Designing a minibinder against bacterial nicotinamidase

Our target is a bacterial nicotinamidase: MSRALIVVDMQNDFCEGGALAVTGGAEVAARITEHLARGGYSAVAATRDYHIDPGAHFSDNPDYVRSWPRHCEAGTPGASFHPALDVGPITAVFSKGQYSDGYSGFEGHTDAGEKLADWLRERQITDVDVVGIATDHCVRASALDAAAAGFSVRVLLDLTAGVARETVDEALEQLRAAEVDLVGTPRVG

We start from this minibinder: MSEVERRIRKGVKRAARYIEKYGERLKYPEQVAVMEALPELKGVTLSEEELRFFMEEMKRKGLLSEDTSLQRVKLFYENFRAFDGEELLERARR

Structure prediction before any mutation:
Amino acid sequence: MSRALIVVDMQNDFCEGGALAVTGGAEVAARITEHLARGGYSAVAATRDYHIDPGAHFSDNPDYVRSWPRHCEAGTPGASFHPALDVGPITAVFSKGQYSDGYSGFEGHTDAGEKLADWLRERQITDVDVVGIATDHCVRASALDAAAAGFSVRVLLDLTAGVARETVDEALEQLRAAEVDLVGTPRVG
Amino acid sequence: MSEVERRIRKGVKRAARYIEKYGERLKYPEQVAVMEALPELKGVTLSEEELRFFMEEMKRKGLLSEDTSLQRVKLFYENFRAFDGEELLERARR
């Protein structure tokens, strides 16, 4: 039985000081680093928003439902992983949202075009832990897609940060309904 | 050979000496190898072509596995440059 860690969108623009800051993001990055130092994963992958021209996803007048201020633009410091995250264990990065919204890490690709589900299967992964930002958005979407793809999924909620209590509560109900194992308590803005 | 390529080779030699001496102790020797080379490139932003040259020089010296992707090299390069690279390197050495 092989277990992978998926680090979702631990990027500067989603942390304190960024364009779409989630309270607790920097602390989560540091806690993920501590978690990785204990080892135990056969593989560690990261996902990231990496927007080139995502269309209506960006707006000068966002509704914060389907449209957002500019963030995680390709090649900018905002798209870089937060420095408190130790990137040494990460062996693949799945970039998403180049030309789209890009909520789930399972939409993402490596530079070589590898999809996350295929990458995990090639490594004989059966179990997936999901961490990162945000509990109620990209973490939720990625965990649901992992479950739909047939992996045994656990979200380490202590290693996630959420945007709002109401959307976090909704996300947790959706994850439970999909039989995703939920461990710990998320940080909520 | 361009000035940037000369500085890349100098950085790669620095990284090779460090890895030869300390590499067996490192949990992530490829991360440290890339980051050890980067002080020689202070003040220079590498193009994708120059990053590929950097990666190939690192592979030629045995500092990276032949199957190490350019994206993994970019990950370490961008991480070092986005914040205080000296602190990140010290952490990676541990």

Nobody has measured binding here; every structure and outcome we discuss is a computed prediction.

Design 1. We begin with F83N, in a binder loop where the phenylalanine rests against the target's P83. The design ranks far higher and becomes the parent sequence. The asparagine still touches that proline, so the contacts alone don't explain the gain. Perhaps a small polar side chain suits this spot better than a bulky ring.

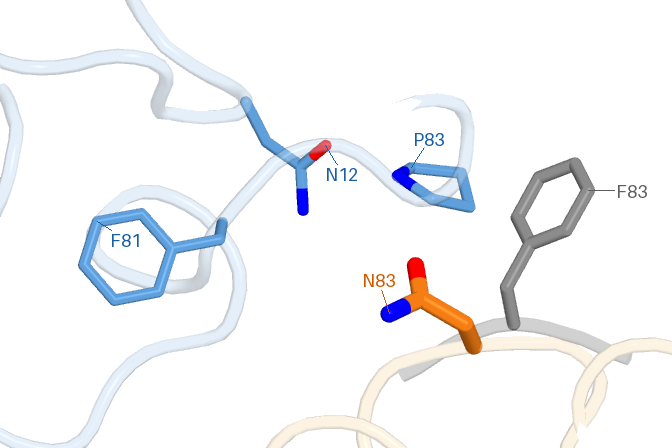
F83N beside target N12, F81 and P83, with the old side chain in gray, the new one in orange and target residues in blue. In every panel, a dashed line is a polar contact in that particular model; some don't hold up in repeat predictions, and the text doesn't count them.

Design 2. Next comes Y28L, in another loop, where the tyrosine lies against target D86, G88 and P89. The mutation is predicted to diminish binding, and we keep the tyrosine. Leucine finds no lasting contact, and hydrogen bonds from binder K27 and Q31 to the target disappear, although binder N83 gains some. The losses around this loop may outweigh that gain.

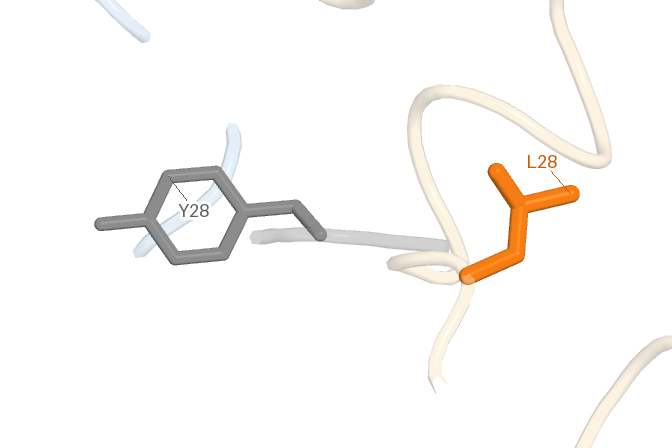
Y28L, with the old binder laid onto the new pose and no target residue near enough to draw.

Design 3. Y28N/R91K changes the same tyrosine together with an arginine in helix 5 that hydrogen-bonds to the backbone of target P83. The ranking is about the same, so the parent sequence stays. N28 touches only target G88, K91 has no stable partner, and binder A82 picks up target P77. Either the lost contacts matter little or the changes offset each other.

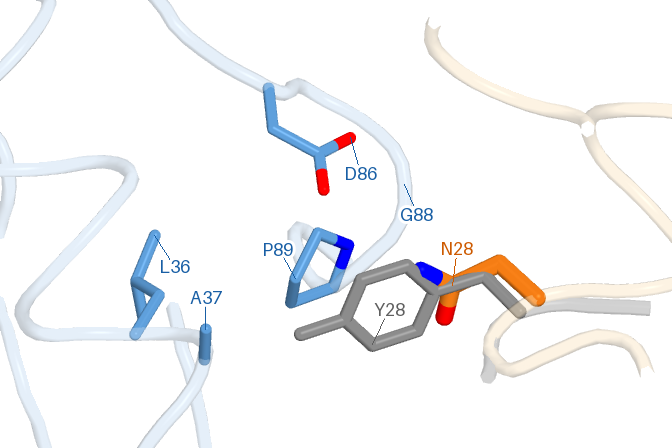
Y28N near target L36, A37, D86, G88 and P89.

Design 4. L88I/R91K pairs that arginine mutation with a change to a helix 5 leucine, which also touches target P83. The modelled interface improves, and we carry both mutations forward. I88 stays against the proline, while K91 only grazes it. Binder A82 now meets target P77, and binder N83 hydrogen-bonds to target N12 and the backbone of F81. The pair may help this region settle against the target, but we cannot credit either mutation alone.

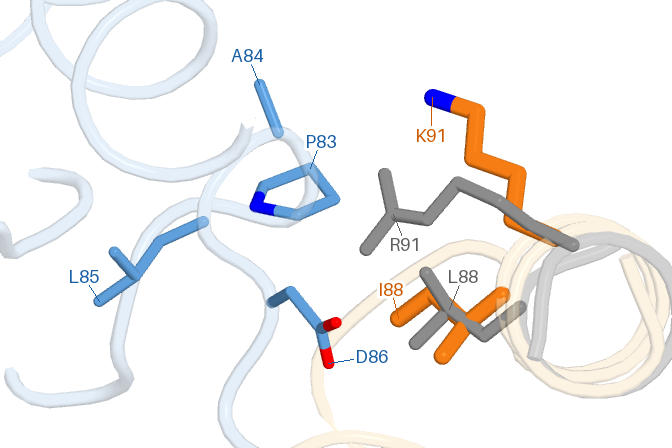
L88I/R91K beside target P83, A84, L85 and D86.

Design 5. A82W enlarges the helix 4 alanine that touches target P77. It is predicted to be harmless but no help, and we leave it behind. Tryptophan reaches target P77 and S80, and binder N83 gains a hydrogen bond to S80, while binder F76 loses target G88. There seems to be room for bulk here, but little reward.

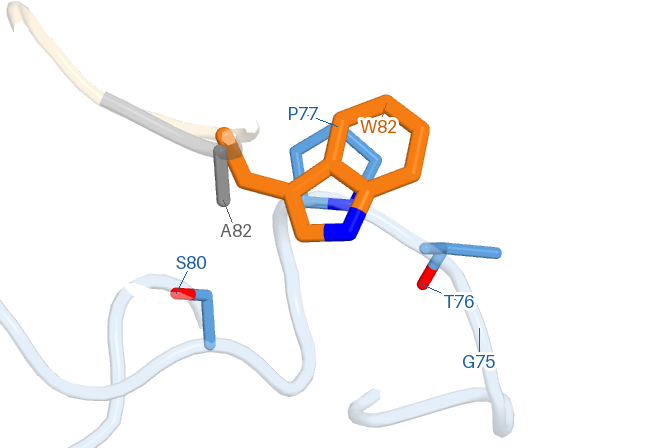
A82W near target G75, T76, P77 and S80.

Design 6. K27G replaces a loop lysine that hydrogen-bonds to the backbone of target A37. By the model, this design is far less likely to bind. Glycine makes no lasting contact with the target. Removing the long side chain and making the backbone more flexible could both unsettle the loop.

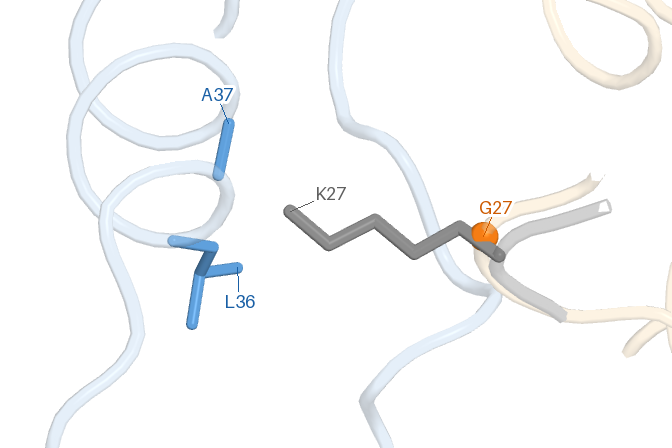
K27G beside target L36 and A37.

Design 7. Y28F takes the hydroxyl off the tyrosine, which in the parent sequence lies on target G88 and P89. The design ranks lower. The ring keeps those contacts, but binder K27 loses its bond to target A37, and binder F76 loses target G88. The hydroxyl may help position the loop, though the contacts show no direct role for it.

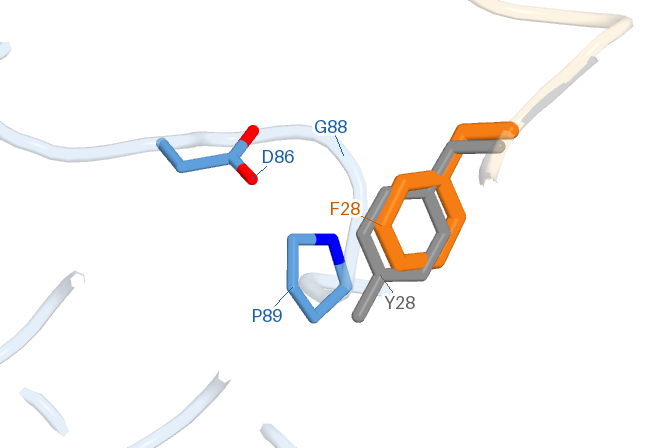
Y28F beside target D86, G88 and P89.

Design 8. N83V replaces the asparagine that touches target P83 and hydrogen-bonds to N12 and the F81 backbone. The mutation is predicted to be very harmful, and the model can no longer place the binder reliably. Valine is similar in size, but its side chain cannot form hydrogen bonds. Together with the earlier phenylalanine, it suggests that this site prefers a polar amide to a hydrophobic group.

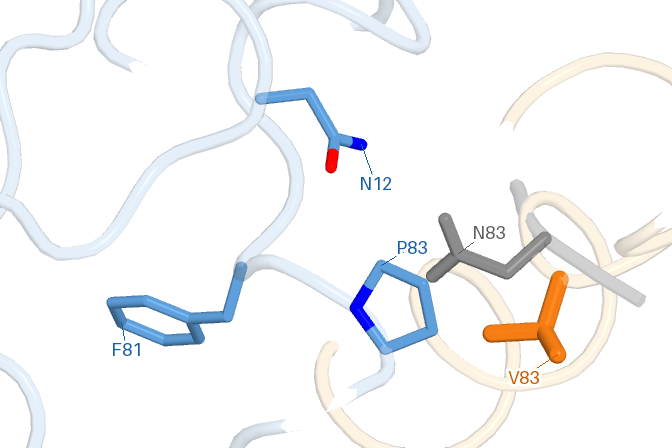
N83V near target N12, F81 and P83.

Design 9. Y28N/Q71R changes the tyrosine over target G88 and P89, along with a helix 4 glutamine. That glutamine hydrogen-bonds to the backbone of target V93 and nestles against V93, T110 and D111. The pair ranks far lower, with no dependable binding geometry. Y28N was tolerated in design 3, so we might suspect the arginine, a positive charge near target R48, but nothing isolates it.

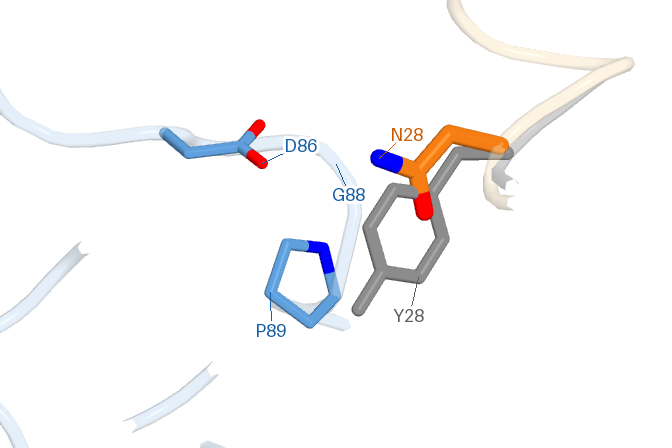
Y28N near target D86, G88 and P89, with the variant laid onto the earlier design's pose.

Design 10. With L75Q we turn to a helix 4 leucine seated among target F81, V87, I90 and V93. Predicted binding diminishes sharply, and the binder's position becomes uncertain. Those target residues form a hydrophobic patch, where a glutamine would probably give up its hydrogen bonds to water and get little in return.

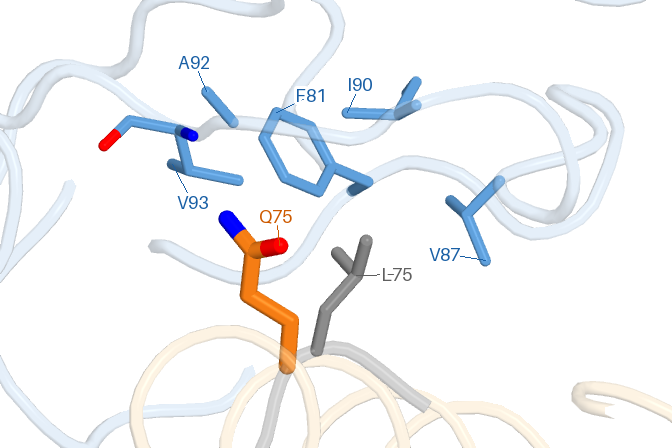
L75Q among target F81, V87, I90, A92 and V93, overlaid on the earlier design's pose.

Design 11. K27R swaps the lysine bonded to the backbone of target A37 for another long, positive residue. The ranking holds level, and the parent sequence stands. Arginine only brushes target A37 and D86, while binder Y28 gains contact with D86. So the hydrogen bond itself appears dispensable, and glycine's penalty more likely reflects lost length, lost charge or added flexibility.

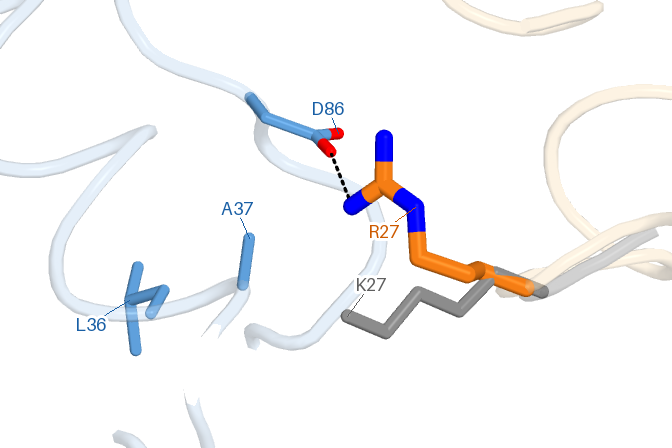
K27R near target L36, A37 and D86.

Design 12. E78N/A82V alters helix 4 at the glutamate that forms a salt bridge with target R48 and at the alanine touching target P77. The modelled interface deteriorates badly, leaving no trustworthy arrangement to inspect. Losing the charge pair is a plausible cause, since position 82 accepted tryptophan. But valine branches close to the backbone and suits helices less well than alanine, so either mutation could contribute.

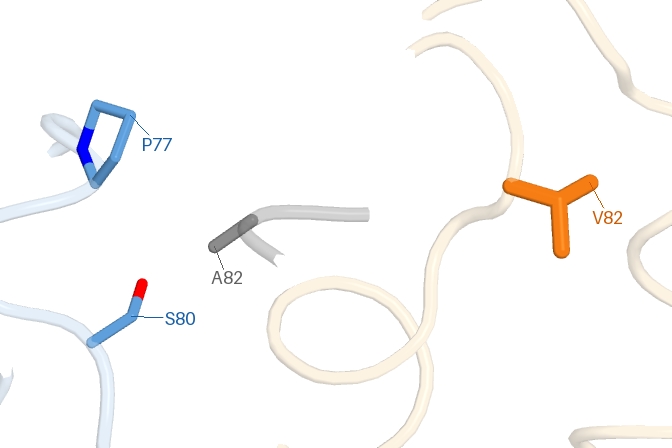
A82V near target P77 and S80, overlaid on the earlier design's pose.

Design 13. K27R/Q71K changes the residues that hydrogen-bond to the target backbone at A37 and V93, respectively. This design ranks far below the parent sequence. R27 just grazes A37. K71 still touches V93 and forms a salt bridge with target D111, but it loses the backbone bond and sits near the positive target R48. K27R alone was neutral, which points to Q71K; the new salt bridge apparently cannot make up for the repulsion and the missing bond.

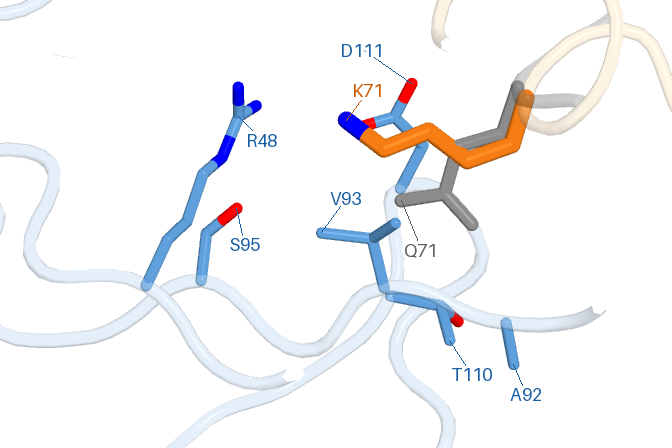
Q71K among target R48, A92, V93, S95, T110 and D111.

Design 14. L75H returns to the leucine lying among target F81, V87, I90 and V93. The model makes binding far less likely and finds no convincing placement. A flat, polar histidine probably matches this patch in neither shape nor chemistry.

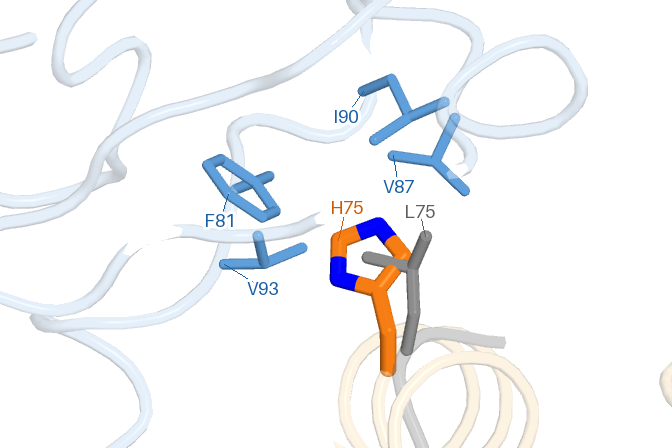
L75H among target F81, V87, I90 and V93, overlaid on the earlier design's pose.

Design 15. L75A trims the same leucine, on the same patch, to a methyl group. This is predicted to be very harmful, and again the docking is unreliable. Alanine is nonpolar and favors helices, so we infer that the side chain also needs enough volume to fill the site.

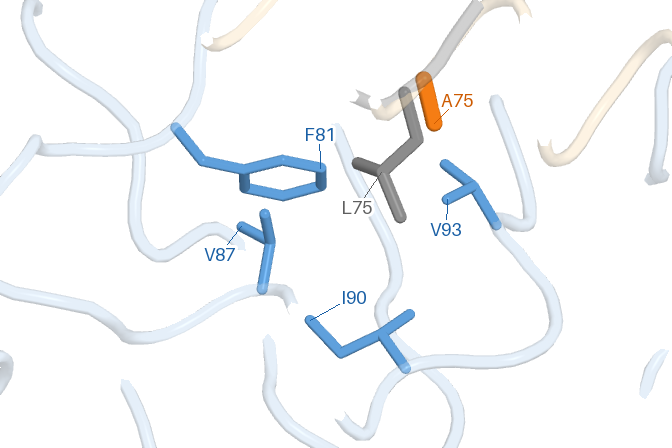
L75A among target F81, V87, I90 and V93, overlaid on the earlier design's pose.

Design 16. N79Q lengthens a helix 4 asparagine that rests on target V87. The design ranks lower. Glutamine keeps that contact, touches target F81 and hydrogen-bonds to the target backbone at F81 and H82. Meanwhile, binder N83 loses its bonds to target N12 and F81. The two amides may compete for the same stretch of backbone, making the new bonds a poor trade.

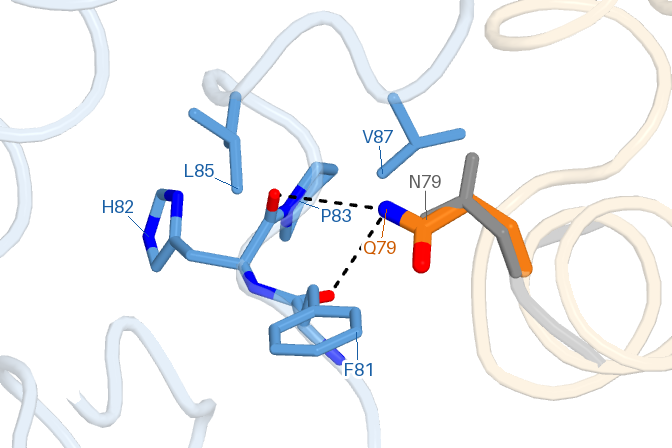
N79Q beside target F81, H82, P83, L85 and V87.

Design 17. R72L/N83I replaces a helix 4 arginine that hydrogen-bonds to the target backbone at G88 and I90, and the asparagine bonded to target N12 and F81. The pair is predicted to diminish binding greatly, and the model settles on no clear complex. Neither new side chain can form those bonds. That likely explanation fits N83V, though we cannot separate the two mutations.

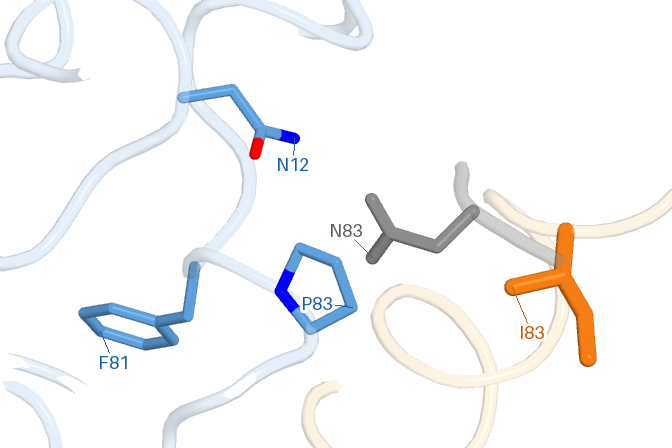
N83I near target N12, F81 and P83, overlaid on the earlier design's pose.

The best overall is design 4, which carries F83N/L88I/R91K and ranks far higher than the start, with a confidently predicted interface. Here is its sequence: MSEVERRIRKGVKRAARYIEKYGERLKYPEQVAVMEALPELKGVTLSEEELRFFMEEMKRKGLLSEDTSLQRVKLFYENFRANDGEEILEKARR

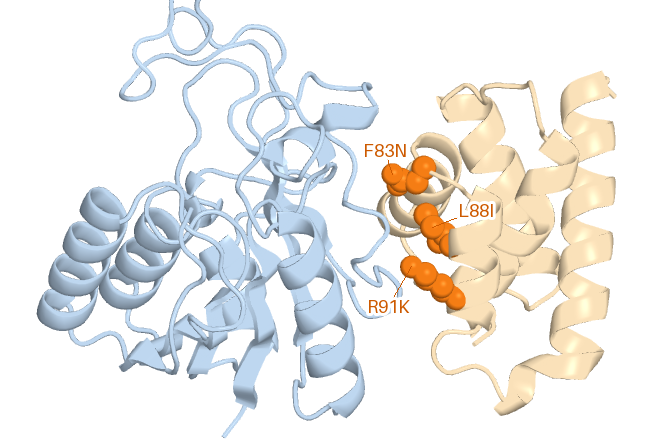
The final complex, with the target in pale blue, the binder in pale orange and the side chains changed from the start as orange spheres.

So what does this target want? The predictions favor an interface built on binder helix 4, with leucine at 75 filling the patch of target F81, V87, I90 and V93. Around it, they favor a neutral glutamine at 71 for the target's V93 backbone and the shorter amide, asparagine, at 79. The best design also keeps binder R72 bonded to the target backbone, and salt bridges from binder K74 and E78 to target D111 and R48, though none of these is tested alone.

Beyond the helix, the model strongly prefers asparagine at binder 83, within reach of target N12 and F81, and favors binder I88 and K91 as a pair beside target P83. In the other binder loop, it favors a long, positive residue at 27, and tyrosine over leucine or phenylalanine at 28. It argues against small or polar residues at 75, positive charge at 71, hydrophobic residues at 83 and glycine at 27. Extra contacts, as we see at 79 and 82, need not boost predicted binding, especially when they displace existing ones.